# Substitutions in a minibinder against Spt5

The target is transcription elongation factor Spt5 from Desulfurococcaceae.

Target sequence: MSSEEAKIYAVRTTVGRELDVVLILERRIKELAEKGEDVGIASLIIPPGVRGYIFIEATKPTGIYKVISEVKHLKSSSLILVSKEEIERLIKPKPVVESIKVGDIVEIVRGPFKGMRAQVTNVDKNKNMLTVSILEATHAIPITISGEYVKPVKKGD

Starting binder: MLYVINLGPKKKSIALELAARAAILMLEGEIAVVPYFEATPDDFIIEFEYKKEGEKPEKLPKKVLEELKKLLSKHEEYKDLLEKIEELEKKQ

Every structure and every effect on binding described here is computed rather than measured.

## V4->I

Binder V4, in the first strand, only grazes target L44. What does a slightly larger side chain do?

The substitution is predicted to be tolerated, and the start remains the current lead. I4 rests against target I45, and binder A15 gains a backbone hydrogen bond to target E57, apparently to little effect.

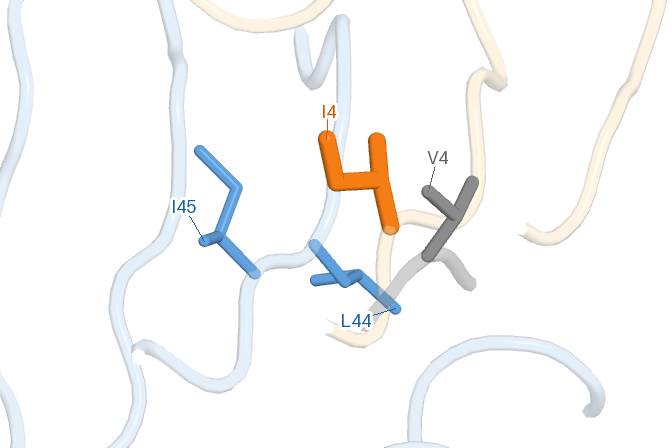
V4->I beside target L44 and I45, with the old side chain gray, the new orange and target residues blue. The close-ups each come from a single predicted structure, whose polar contacts are dashed; the text follows the consensus of the predictions, so the two can differ.

## L25->Y + Y50->F

Binder helix residue L25 meets target I91, while loop residue Y50 touches target P48 and P93 and hydrogen-bonds to the L90 backbone. How does replacing both fare?

The variant ranks lower and cannot be placed reliably on the target. Phenylalanine lacks the hydroxyl for that bond, and Y25 may crowd the interface; either could be responsible.

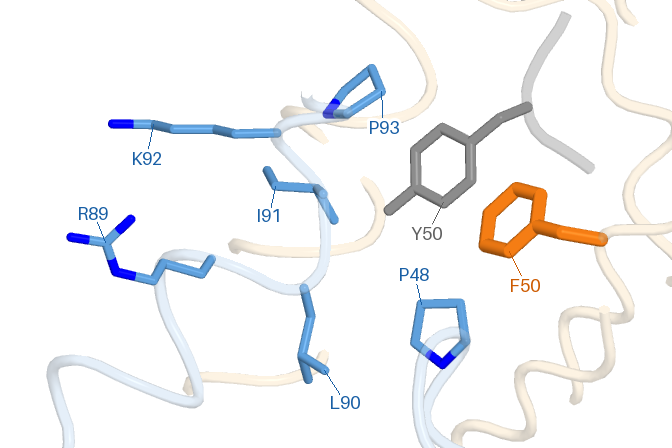
Y50->F overlaid on the earlier pose, near target P48, L90 and P93.

## Y3->L + A15->H

In the binder's first strand, Y3 contacts target L19 and I46 and pairs with the I46 backbone; helix residue A15 skims target S43 and E57. What follows from shrinking one and enlarging the other?

A predicted loss follows, with the binding geometry uncertain. Leucine may cover less hydrophobic surface, or histidine may lack room.

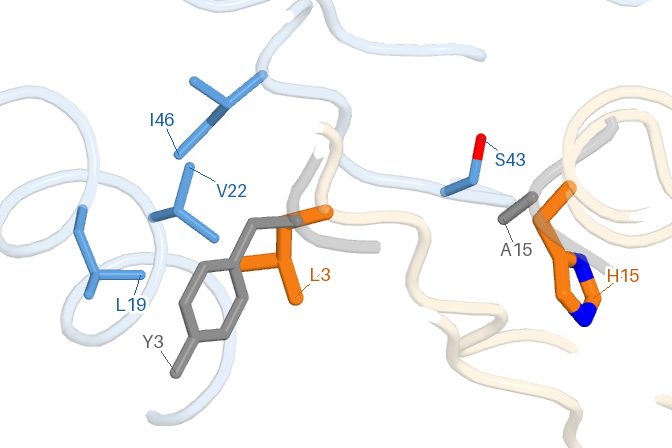
Y3->L + A15->H with target L19, V22, S43 and I46.

## Y3->L + L18->P

Binder Y3 lies against target L19 and I46, and binder L18 against target I91. What if leucine at 3 comes with proline at 18?

The pair is predicted to be damaging and yields no dependable pose. Proline probably disturbs the first helix, though losing the aromatic ring may also contribute.

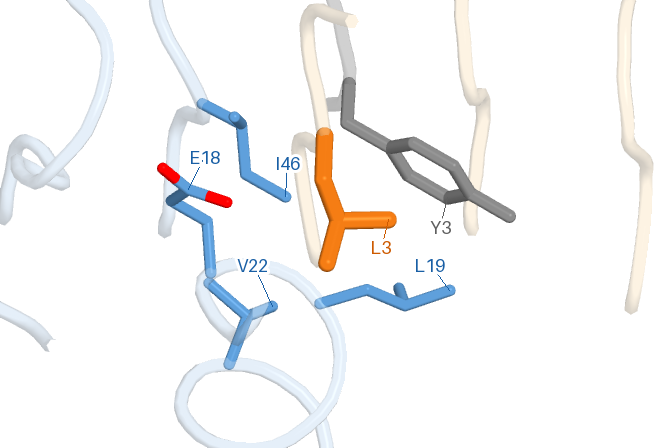
Y3->L overlaid on the earlier pose, near target L19, V22 and I46.

## I14->L + Y50->K

Binder helix residue I14 touches target I8, E57 and I87, while binder Y50 sits against target P48 and P93. How do leucine and lysine compare?

They rank lower, and the docking is unclear. Lysine may be a poor replacement for a ring against prolines, but leucine's different branching could matter too.

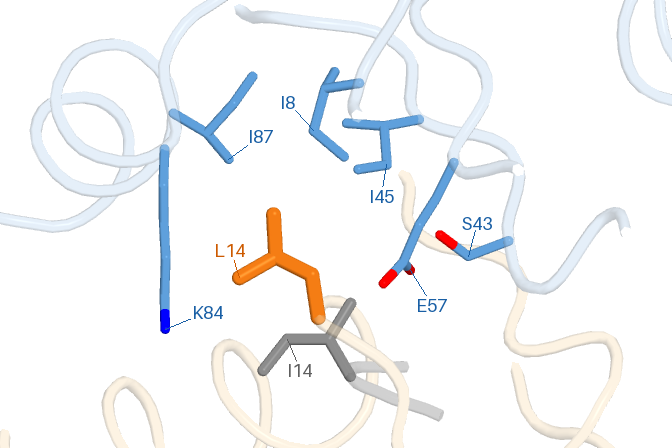
I14->L among target I8, E57 and I87.

## I45->F + Y50->M

The binder's own I45, in its third strand, brushes target E26; its Y50 contacts target P48, P93 and the L90 backbone. What happens when one gains a ring and the other gives one up?

The result is a predicted loss without a settled pose. Methionine cannot reproduce tyrosine's hydroxyl bond, and F45 may be too bulky.

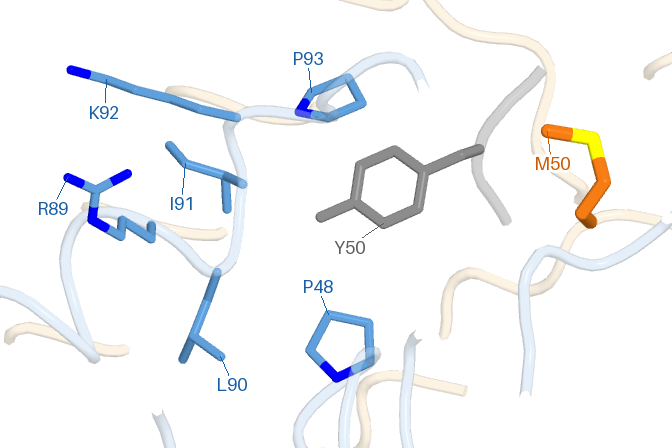
Y50->M overlaid on the earlier pose, near target P48, L90 and P93.

## R21->I

Binder R21, in the first helix, leans on target I91. Does its charge matter here?

The rank is about the same, so the current lead stays. I21 contacts target E88 and I91 and binder L25 reaches target P93, while binder Y50 loses its bond to target L90. Nonpolar contact seems sufficient at 21 in this setting.

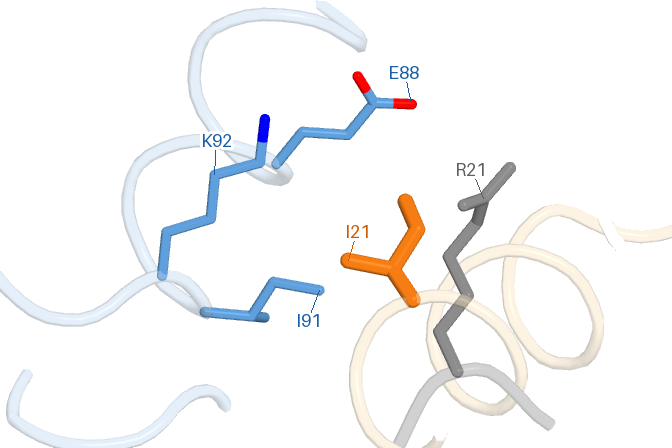
R21->I beside target E88, I91 and K92.

## A15->L + I45->V

Binder A15 lightly touches target S43 and E57, as binder I45 does target E26. What comes of altering these marginal contacts?

This variant ranks lower, with no trustworthy placement. Both larger residues tried at 15 accompany losses, suggesting limited space, although neither is tested alone.

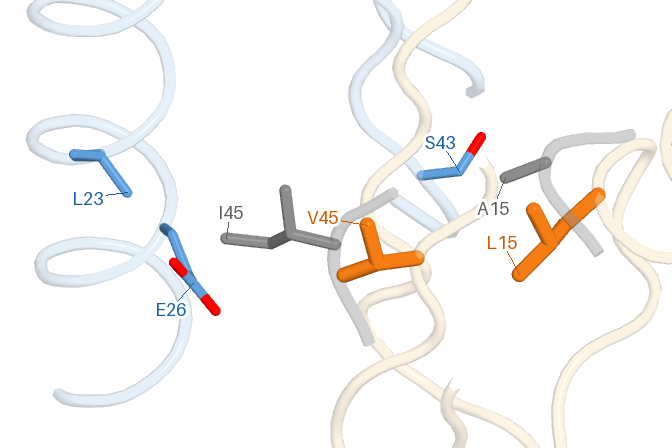
A15->L + I45->V with target L23, E26 and S43.

## I5->Y + A22->Y

Binder strand residue I5 contacts target V22 and E26 and pairs with the L44 backbone; binder helix residue A22 just reaches target I91. How are two tyrosines received?

They are predicted to be damaging, leaving the complex poorly defined. Added bulk could disrupt the strand pairing or displace the helix.

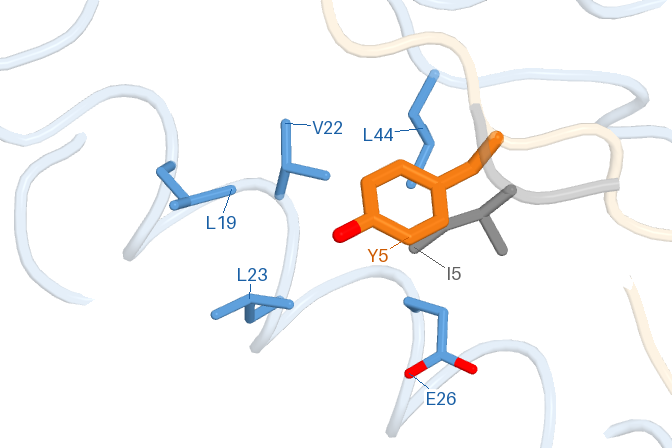
I5->Y near target V22, E26 and L44.

## I14->Y + D43->K

Binder I14 meets target I8, E57 and I87. Binder D43, in the third strand, forms a salt bridge with target K30 but lies near the like-charged E26. What do a ring and a charge reversal bring?

They bring a large predicted gain, and this variant becomes the current lead. K43 forms a salt bridge with target E26, while Y14 adds contacts with target I45 and K84 and hydrogen bonds to S43 and the K84 backbone. Turning repulsion into attraction plausibly helps, but the two contributions cannot be separated.

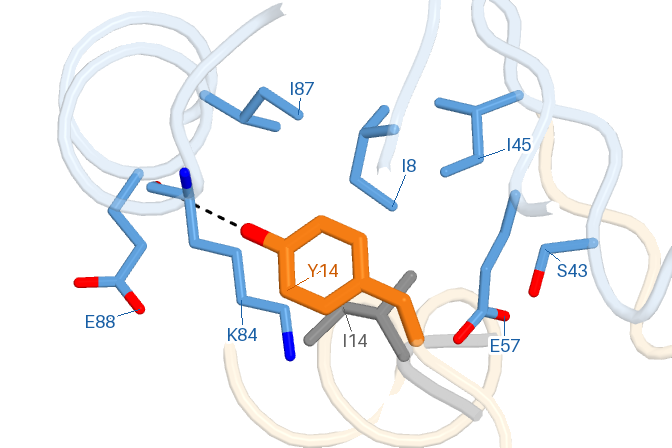
I14->Y among target I8, I45, E57, K84 and I87.

## R21->I with Y14 and K43

In the current lead, binder R21 touches target I91 and forms a salt bridge with target E88. How does isoleucine fare now?

It ranks far lower. I21 scarcely reaches either residue and cannot pair with the carboxylate. Arginine had no such bridge in the starting design, which probably explains why the same substitution was tolerated there.

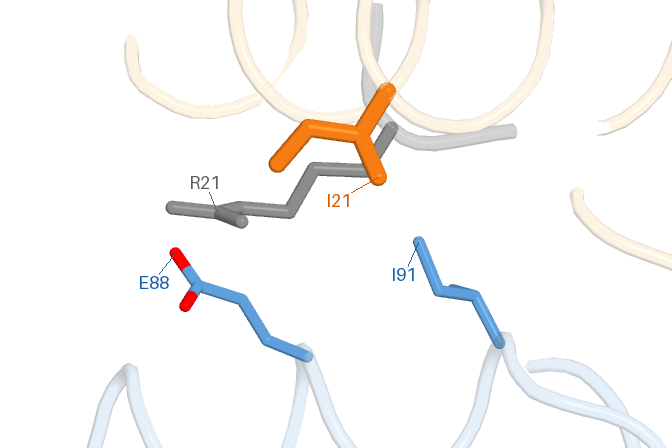
R21->I beside target E88 and I91.

## L2->A + S13->E

Binder strand residue L2 spans target P48 and I91, and binder loop residue S13 touches target A42. What is the effect of trimming one and charging the other?

The predicted loss is large, and no reliable pose emerges. Alanine likely gives up hydrophobic contact, while glutamate may be repelled by target E57.

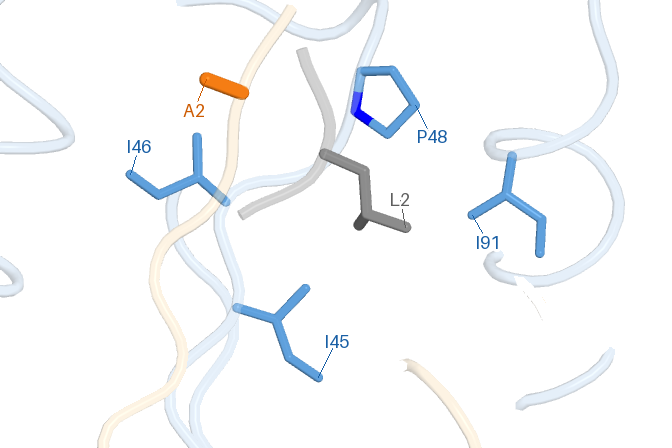
L2->A overlaid on the earlier pose, near target P48 and I91.

## V4->I with Y14 and K43

Binder V4 now rests against target I45. What does isoleucine do in this setting?

It is predicted to be advantageous and joins the current lead. I4 itself only skims target L44 and I45, so its own contacts do not explain the gain. A small shift may: binder A15 gains a backbone hydrogen bond to target E57, and binder L25 meets target I91, though other contacts disappear.

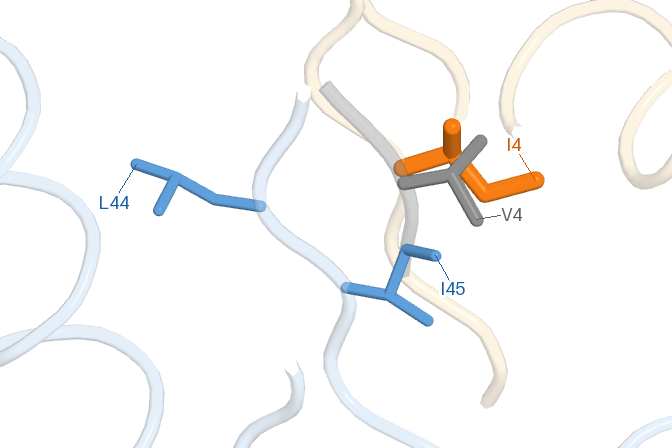
V4->I next to target L44 and I45.

## M1->V + K43->V

The binder's terminal M1 touches target I46, and its K43 pairs with target E26. What happens with valine at both?

The variant ranks far lower. V1 makes only glancing contact with target I46, P47 and P48, and V43 with target E26 and K30. The missing salt bridge is a likely cause, perhaps alongside the shorter reach at position 1.

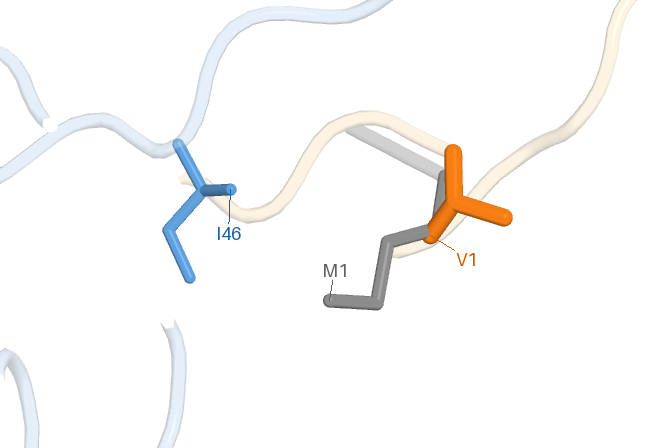
M1->V beside target I46.

## Y14->F + K43->R

Binder Y14 contacts target I8, K84 and I87, while binder K43 bridges to target E26. How much do two conservative substitutions matter?

Together they are predicted to be severely damaging. Yet F14 keeps those contacts and adds target E88, and R43 retains the bridge, so the local contacts offer no explanation. Lost packing of binder L2 against target I91, and of binder I5 against target L44, may contribute.

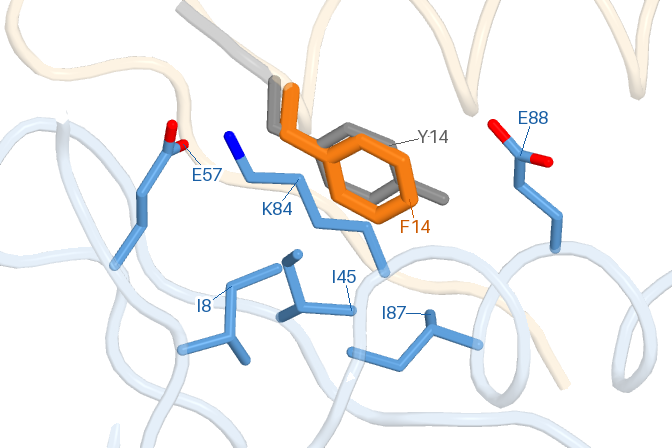
Y14->F among target I8, K84, I87 and E88.

## G8->N + Y14->I

Binder loop residue G8 grazes target A42, and binder Y14 lies against target I8, K84 and I87. What if asparagine arrives as position 14 returns to isoleucine?

The variant ranks higher and becomes the current lead. N8 brushes target I41 and A42, I14 contacts target I8 and E57, and binder E17 gains a salt bridge with target K84, which may help. Neither substitution is isolated, but tyrosine appears dispensable here.

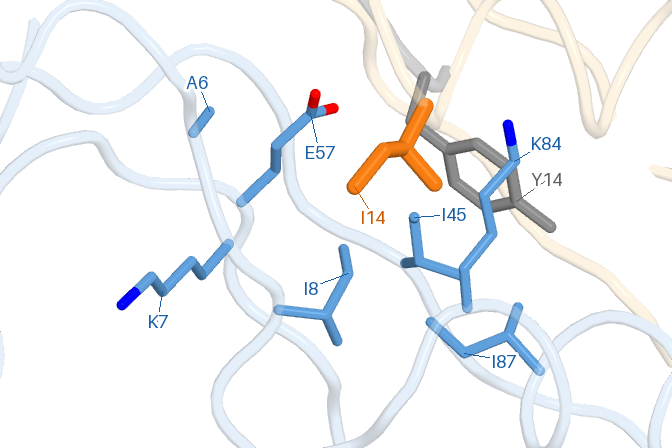
Y14->I among target I8, E57, K84 and I87.

## N6->F + Y50->F

Binder strand residue N6 skims target A42 and S43. Binder Y50 contacts target P48 and I91 and hydrogen-bonds to the I91 backbone. Where do two phenylalanines rank?

They rank lower. F6 remains marginal, F50 only grazes target P48, and the salt bridge from binder E17 to target K84 disappears. The tyrosine hydroxyl may help seat its ring, though F6 could share responsibility.

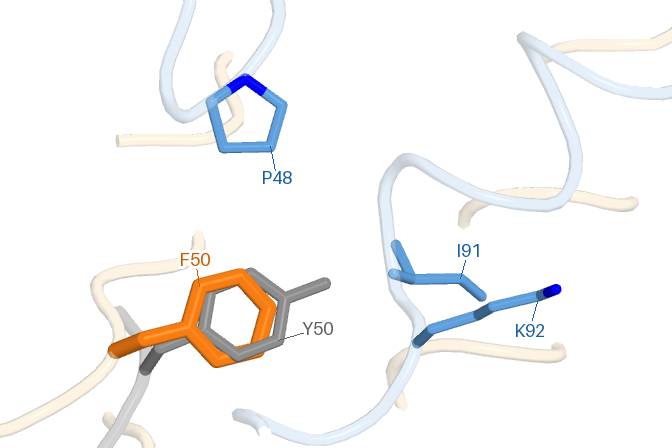
Y50->F beside target P48, I91 and K92.

## S13->H

Binder loop residue S13 now makes only faint contact with target E57. What does histidine change?

It produces a predicted loss. H13 settles against target A42, an added contact that does not account for the outcome.

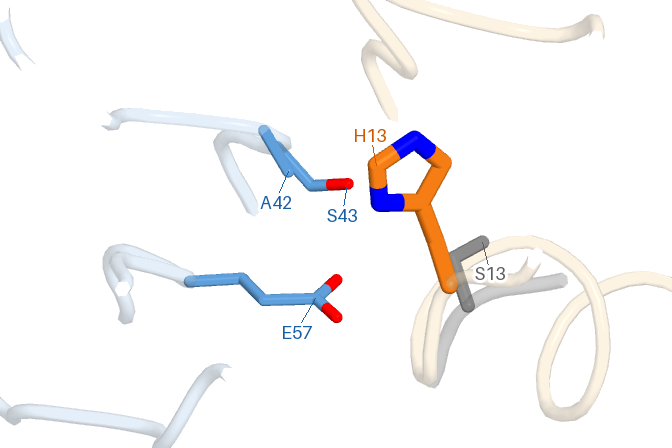
S13->H near target A42, S43 and E57.

## What the predictions favor against Spt5

The best design carries V4->I + G8->N + D43->K, ranks far higher than the start and has a confidently predicted interface.

Final binder: MLYIINLNPKKKSIALELAARAAILMLEGEIAVVPYFEATPDKFIIEFEYKKEGEKPEKLPKKVLEELKKLLSKHEEYKDLLEKIEELEKKQ

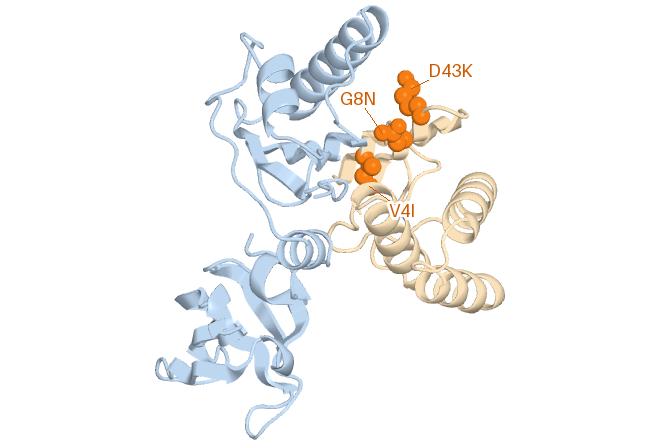
The final complex, with the target pale blue, the binder pale orange and side chains that differ from the start as orange spheres.

The predictions favor a binder whose backbone at Y3, I5 and L7 pairs with target I46, L44 and A42, with hydrophobic or aromatic side chains at positions 1 to 5 and 7. Binder L2, L18, L25 and Y50 surround target I91, and Y50 also supplies a hydrogen bond. Binder position 14 covers target I8, for which isoleucine suffices alongside N8.

Around this hydrophobic center, they favor complementary charges: binder K43 with target E26, binder R21 with target E88 and possibly binder E17 with target K84.

They disfavor removing R21 once its bridge forms, and histidine at 13. Paired substitutions give weaker grounds to avoid replacing Y3, K43 or Y50, shortening M1 or L2, enlarging I5, A15 or A22, and putting proline in the binder's first helix.